Engineer: The target is a peptidase from Alphaproteobacteria, possibly just one domain of it.

Target sequence: MFRWLCPVVMLALAAPALADDDDHDRARAAVERGAILTLNRILEVAARDTPGRVIDVSLDEDDGRYVYEVEIIGRGGQIVEMKIDAASGRILEREIDD

Starting nanobody, numbered sequentially: EVQLVESGGGLVEAGGSLRLSCVASGLTVRALDMAWFRQVPGQEREFVSHISGDGGSTYYADSVKGRFTISRDNAKNAMYLQMNELKPDDTAVYYCAALLRVRTGGGILYLPDFWGQGTQVTVSS

In silico complex, binder last:
Amino acid sequence: MFRWLCPVVMLALAAPALADDDDHDRARAAVERGAILTLNRILEVAARDTPGRVIDVSLDEDDGRYVYEVEIIGRGGQIVEMKIDAASGRILEREIDD
Amino acid sequence: EVQLVESGGGLVEAGGSLRLSCVASGLTVRALDMAWFRQVPGQEREFVSHISGDGGSTYYADSVKGRFTISRDNAKNAMYLQMNELKPDDTAVYYCAALLRVRTGGGILYLPDFWGQGTQVTVSS
Repeated sequence: MFRWLCPVVMLALAAPALADDDDHDRARAAVERGAILTLNRILEVAARDTPGRVIDVSLDEDDGRYVYEVEIIGRGGQIVEMKIDAASGRILEREIDD
Repeated sequence: EVQLVESGGGLVEAGGSLRLSCVASGLTVRALDMAWFRQVPGQEREFVSHISGDGGSTYYADSVKGRFTISRDNAKNAMYLQMNELKPDDTAVYYCAALLRVRTGGGILYLPDFWGQGTQVTVSS
């Protein structure tokens, strides 16, 4: 029987563990320190730009920088994809699919 | 906003069954992976089960394999945990969670960013 020795590591046992536990700790720590905005705040930014339903969301990390990617089905049925700087909430990229 | 609401907890005799539900709002199909955790007072939350956004992949803690089944109904934005052959050791508060997918240079990991309020499961001997 294997038990996690640290509470922040328990998620890695739940899913395909493609990233090590240090990456999980860094992402959670960044949110807790206020270095990046929470998903709830990012979803508010996205909803203000494009009212609709969120259909996908992820956080991309590259060299210590975090970018949220959000997809929304707008009220007109269009799919809008946004890249939002996680630290500032600024929309970096906005693309309408078709 | 994303909200998660659990239901279905209660008191059951050992060997019995319960079915937990978690209804999410604010996200739909191709939304986040979802998971169940449980917590006994004075202990850290323990992973129970994980289901992918499309429902195609499921994972279980060793302590519940073969007894618990996770599923989801994306049309209802709901996730379920069927708990069979319950044991007193399964007594805990059960939480549903939505997992933020984090893509890193080292791979993909899942961060539980949204939690429900919890539902009590008590298994008597």

Analyst: None of these binders has been made or tested; structures and outcomes alike are predictions.

Engineer: Does L27R/H50Y improve or worsen binding?

Analyst: It worsens predicted binding, so the parent sequence stays. In CDR1, Leu27 rests against target Val54, whereas arginine only grazes target Leu43. Framework-adjacent His50 in CDR2 hydrogen-bonds to the backbone of target Ala14, and tyrosine finds no lasting partner. Either loss could matter.

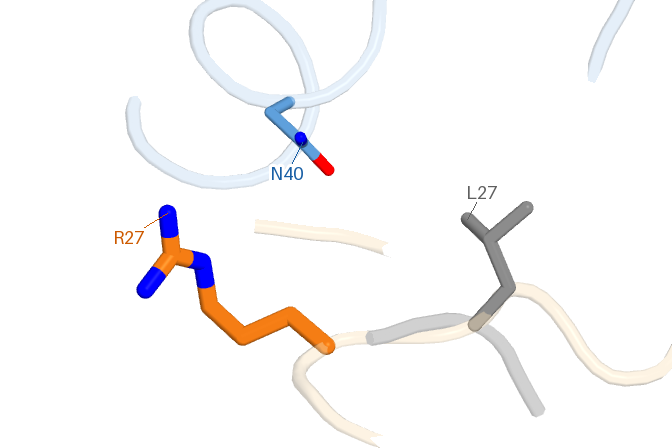
L27R near target Asn40, with the old binder laid onto the new pose; old side chains are gray, new ones orange and target residues blue. Here and below, any dashes link polar atoms that lie close in one sampled model; the text goes by what most predictions agree on, which may be fewer bonds.

Engineer: Does the D113E variant lose or gain affinity?

Analyst: It gains predicted affinity and becomes the parent sequence. In CDR3, Asp113 hardly reaches target Leu39, while glutamate packs against it. The binder also shifts, bringing its Leu32 against Leu39 and giving its Tyr110 a backbone hydrogen bond to target His24. The benefit may come from this broader resettling.

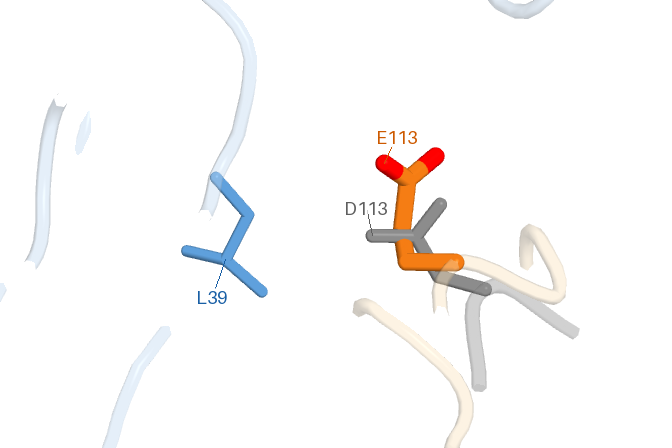
D113E beside target Leu39.

Engineer: Would T104S/G105Y outcompete the parent sequence?

Analyst: Plausibly not; they are predicted to be evenly matched, and the parent sequence stays. In CDR3, Ser104 lies closer to target Glu61 than threonine does, but Tyr105 only brushes it, as glycine does. Binder Leu111 also leaves target His24, so small gains and losses may cancel.

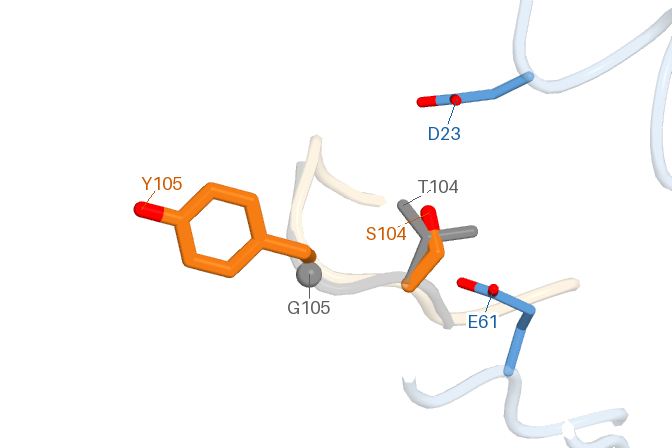
T104S/G105Y with target Asp23 and Glu61.

Engineer: How should Y110F/E113R/F114L rank against the parent sequence?

Analyst: Level in predicted binding, so these CDR3 changes are dropped. Position 110 loses its backbone hydrogen bond to target His24 and merely skims target Leu13. Arg113 trades target Leu39 for Val31, and Leu114 keeps Leu39 but loses Asn40. A new backbone hydrogen bond from binder Val2 to Asn40 may compensate.

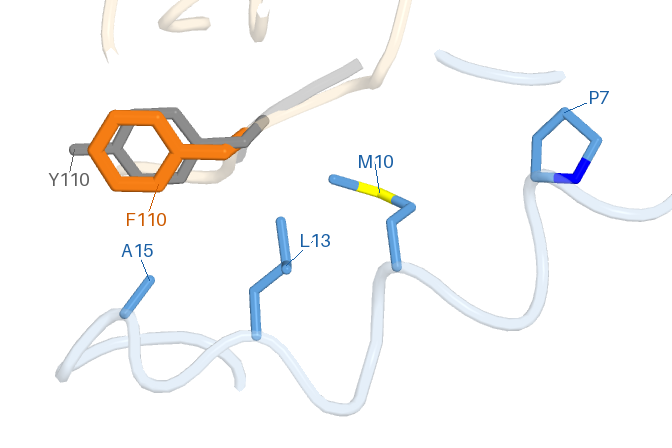
Y110F with target Pro7, Met10, Leu13 and Ala15.

Engineer: Does L109T/E113N improve complementarity at the interface?

Analyst: Yes, modelled binding improves, and this becomes the parent sequence. Leu109 in CDR3 leans on target Asp23 and His24. Threonine sits against target Ala19 and His24 and adds a hydrogen bond to His24, which leucine's side chain cannot make. Asn113 keeps the contact with target Leu39 without a charge. Either change could contribute.

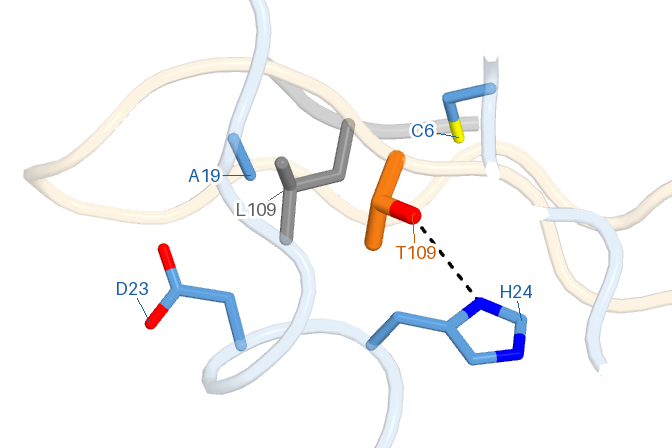
L109T with target Ala19, Asp23 and His24.

Engineer: Is binding improved or worsened by Y59T/Y110R?

Analyst: Worsened, in the prediction, so the parent sequence stays. Tyr59 in CDR2 lightly touches target Pro16, and the shorter threonine loses it. Arg110, like tyrosine, only brushes target His24. The shifted binder gains an Ala31 contact with target Asp56, but its Leu100, Thr109 and Leu111 lose target Tyr68, Ala19 and Ala27, respectively, which may explain the decline.

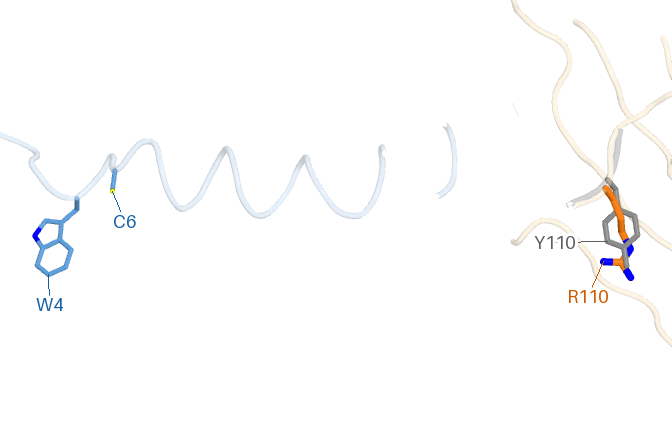
Y110R with target Trp4 and Cys6.

Engineer: Is affinity lost or gained with A31I/I108Y/L111I?

Analyst: Much predicted affinity is lost, and the changes are dropped. Ala31 in CDR1 makes a backbone hydrogen bond with target Val57; isoleucine keeps neighboring Val54 and Ile55 but loses that bond. In CDR3, Tyr108 gives up isoleucine's backbone bonds with target Ala17 and Ala19, while Ile111 keeps leucine's partners. The bulkier residues may prevent close backbone pairing.

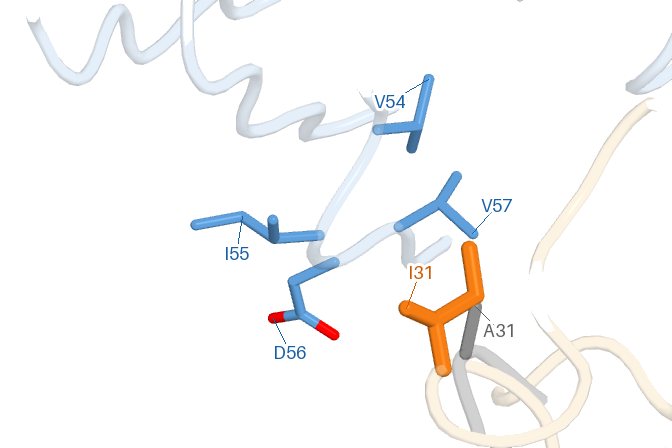
A31I with target Val54, Ile55, Asp56 and Val57, the old binder laid onto the new pose.

Engineer: Would L100V/L111T beat the parent sequence for the target?

Analyst: No, it is predicted to lose badly, and is set aside. In CDR3, Leu100 nestles against target Val57, Ser58, Leu59 and Tyr68, and Leu111 against target His24, Ala27 and Arg28. The variant has no reliable docking arrangement. Shortening both side chains may remove important packing.

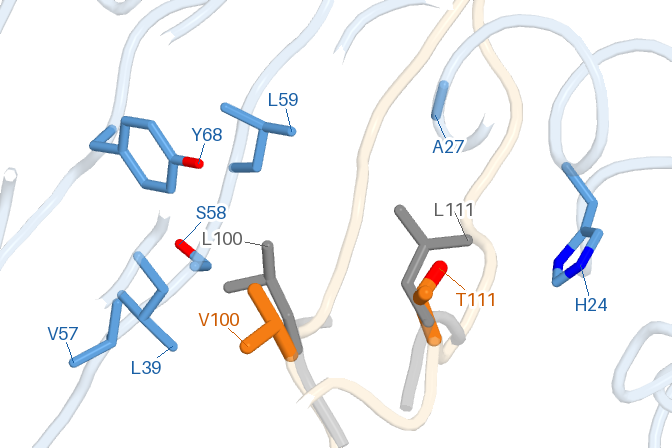
L100V/L111T laid onto the earlier pose, with target His24, Ala27, Val57, Leu59 and Tyr68.

Engineer: Where does V102I/R103K/T104R rank against the parent sequence?

Analyst: Above it in predicted binding, so it becomes the parent sequence. In CDR3, Ile102 keeps valine's contact with target Leu59. Lys103 retains backbone bonds with target Leu59 and Glu61 and a salt bridge with Glu69, but gives up arginine's bonds to Ser58 and Asp60. Position 104 exchanges a hydrogen bond to target Asp23 for salt bridges with Asp25 and Glu61. These may outweigh repulsion from target Arg26 and some lost CDR1 contacts, though no change is isolated.

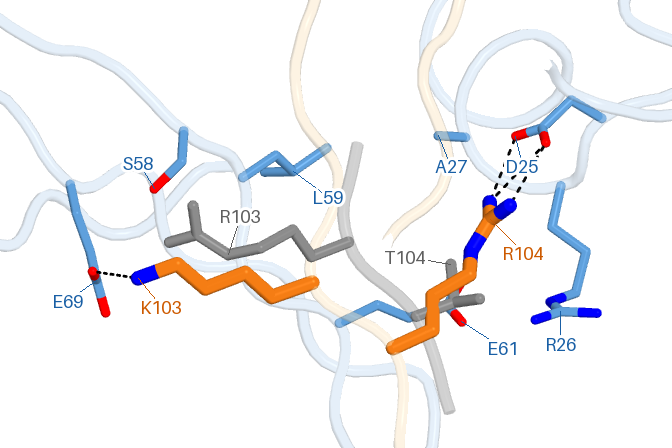
R103K/T104R with target Asp25, Arg26, Leu59, Glu61 and Glu69.

Engineer: Does T28V/K103G/F114M make the interface more complementary?

Analyst: No, predicted binding worsens sharply, so the parent sequence stays. Val28 in CDR1 loses threonine's faint contacts with target Arg53 and Val54. Gly103 preserves the backbone bonds but cannot form the salt bridge with target Glu69, and may loosen the loop. Met114 keeps target Leu39 but loses Asn40. Backbone pairing alone seems insufficient.

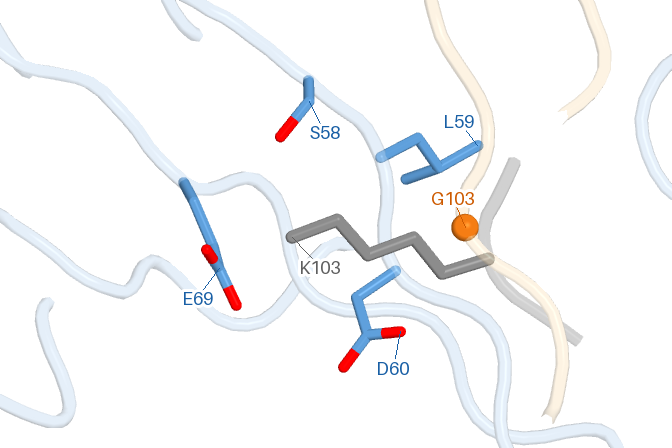
K103G with target Ser58, Leu59, Asp60 and Glu69.

Engineer: Does L100N/Y110S help or hurt binding?

Analyst: It hurts predicted binding greatly and is dropped. Leu100 normally meets target Ser58, Leu59 and Tyr68, and Tyr110 covers target Ala17. No trustworthy pose emerges for the variant. Polar asparagine probably suits that largely hydrophobic patch poorly, although serine may share the blame.

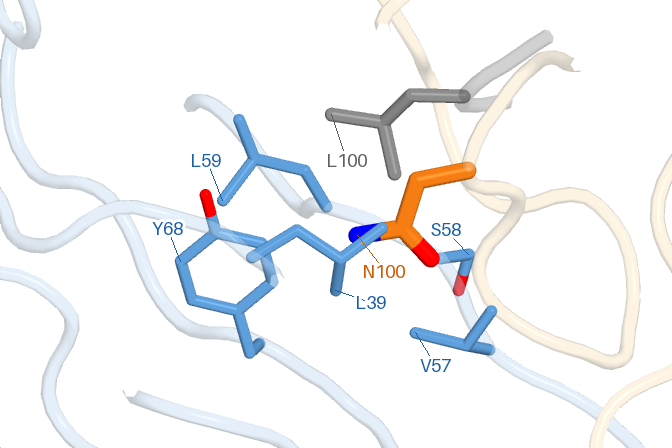
L100N laid onto the earlier pose, with target Val57, Ser58, Leu59 and Tyr68.

Engineer: Does L100R lose or gain affinity?

Analyst: It loses a great deal of predicted affinity, so the parent sequence stays. This single change is enough to leave the binder without a convincing pose. Together with the valine and asparagine variants, it suggests that the patch around target Leu59 and Tyr68 needs both leucine's reach and its nonpolar character.

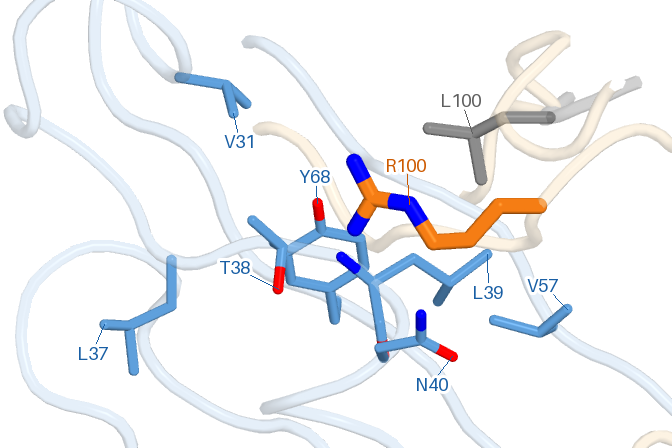
L100R laid onto the earlier pose, with target Leu39, Val57 and Tyr68.

Engineer: Would L99Y/R101N/L111Q outcompete the parent sequence?

Analyst: No, it is expected to lose heavily and is discarded. In CDR3, Leu99 has no persistent target partner, but Arg101 forms a salt bridge with target Asp56 and a backbone bond with Leu59. Leu111 packs against target Asp25 and Arg28. The variant's pose is too uncertain to interpret, though neutral asparagine cannot replace that salt bridge.

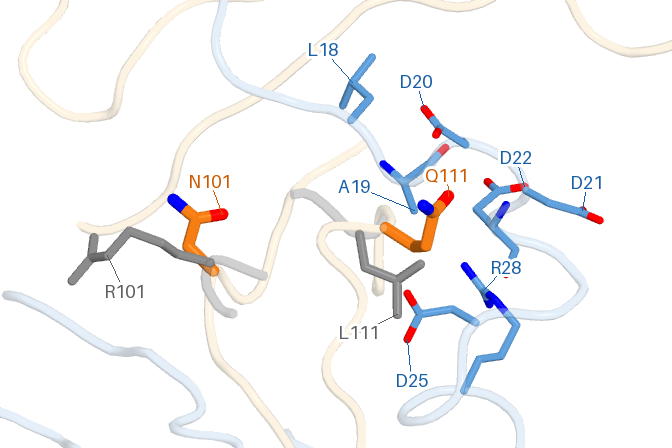
R101N/L111Q laid onto the earlier pose, with target Asp22, Asp25 and Arg28.

Engineer: How should Y59I/I102W/R104K be ranked?

Analyst: Far below the parent sequence in predicted binding, so it is not kept. Ile59 loses target Pro16. Trp102 reaches beyond target Leu59 to Glu61 and Tyr66, but Lys103 loses its backbone bond with Glu61. Lys104 keeps the salt bridge to Glu61 and loses the one to target Asp25. Binder Leu27 and Leu32 also lose their contacts, so the large ring may be displacing the binder.

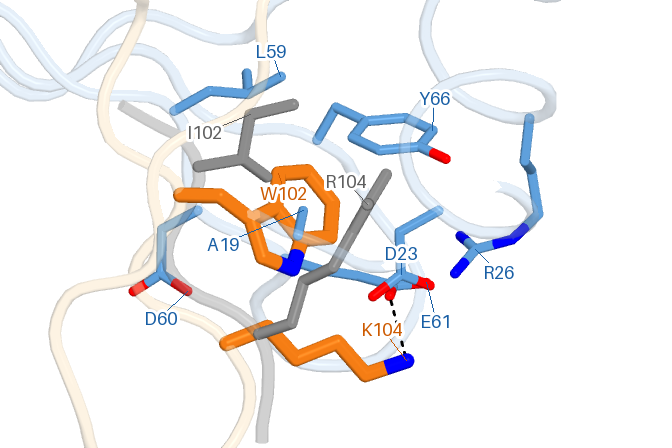
I102W/R104K with target Arg26, Leu59, Glu61 and Tyr66.

Engineer: Does Y59R/I108F improve the fit to the target?

Analyst: No, modelled binding becomes much worse, and the parent sequence stays. Arg59 still lies against target Pro16, while Phe108 loses isoleucine's slight contact with target Ala17. Binder Arg104 even gains a salt bridge with target Asp23. These contacts do not explain so large a drop.

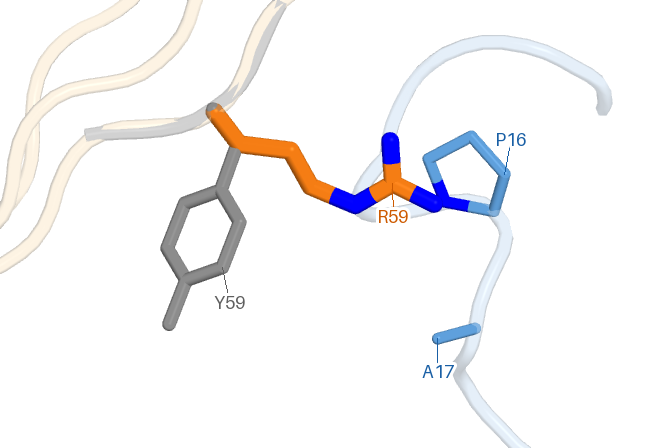
Y59R with target Pro16 and Ala17, the old binder laid onto the new pose.

Engineer: Does Y110S/F114Y improve or worsen binding?

Analyst: It worsens predicted binding greatly and is dropped. The small Ser110 loses tyrosine's packing against target Ala17 and only grazes target Pro7. Tyr114 keeps target Leu39 and Asn40 and adds a hydrogen bond to Asn40. Losing the ring at 110 may be costly, but the two effects cannot be separated.

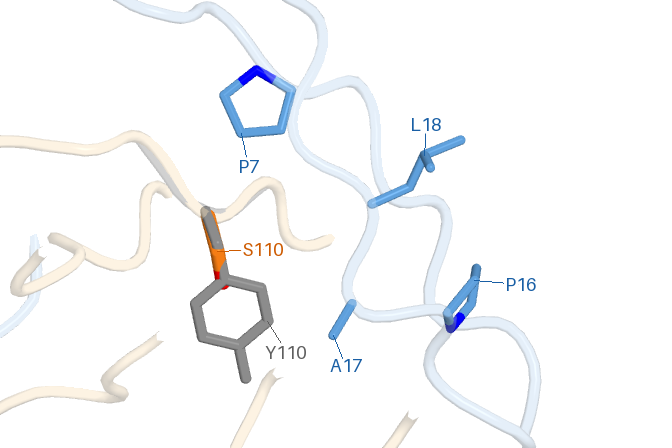
Y110S with target Pro7, Pro16, Ala17 and Leu18.

Engineer: Which design is best overall?

Analyst: The one carrying V102I/R103K/T104R/L109T/D113N relative to the start. It has far better predicted binding than the starting nanobody, and a confidently modelled interface.

Its sequence is: EVQLVESGGGLVEAGGSLRLSCVASGLTVRALDMAWFRQVPGQEREFVSHISGDGGSTYYADSVKGRFTISRDNAKNAMYLQMNELKPDDTAVYYCAALLRIKRGGGITYLPNFWGQGTQVTVSS

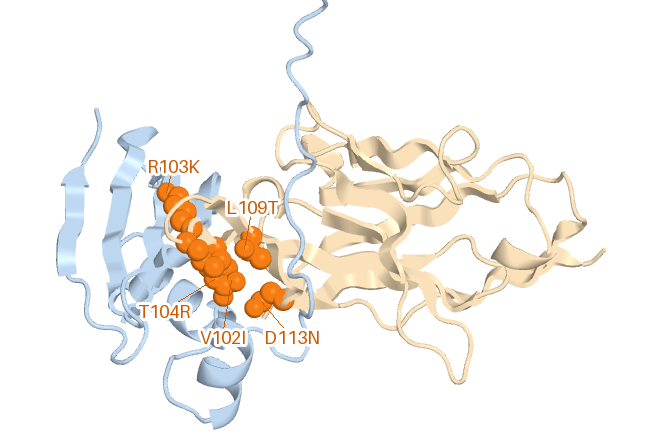
The final complex, with the target pale blue, the binder pale orange and side chains that differ from the start as orange spheres.

Engineer: What does this target want from a binder?

Analyst: The predictions favor a CDR3 that pairs its backbone with target Leu59 and Glu61 and offers positive charges to the surrounding acids: Arg101 for target Asp56, Lys103 for Glu69, and Arg104 for Asp25 and Glu61. The clearest requirement is binder Leu100 against target Leu59 and Tyr68.

With less certainty, because changes come in groups, they favor a medium aliphatic side chain at binder position 102, Leu111 against target Arg28, and Asn113 and Phe114 against target Leu39. Thr109 arrives with an improvement but has no steady contact in the final pose. Binder Leu27, a small Ala31 and Leu32 cover target Val54 through Val57, while aromatic rings at 59 and 110 meet target Pro16 and Ala17.

They disfavor shorter, polar or charged residues at binder position 100, removing the positive charges at 101 and 103, and adding bulk at 31, 102 or 108, even when contacts appear elsewhere.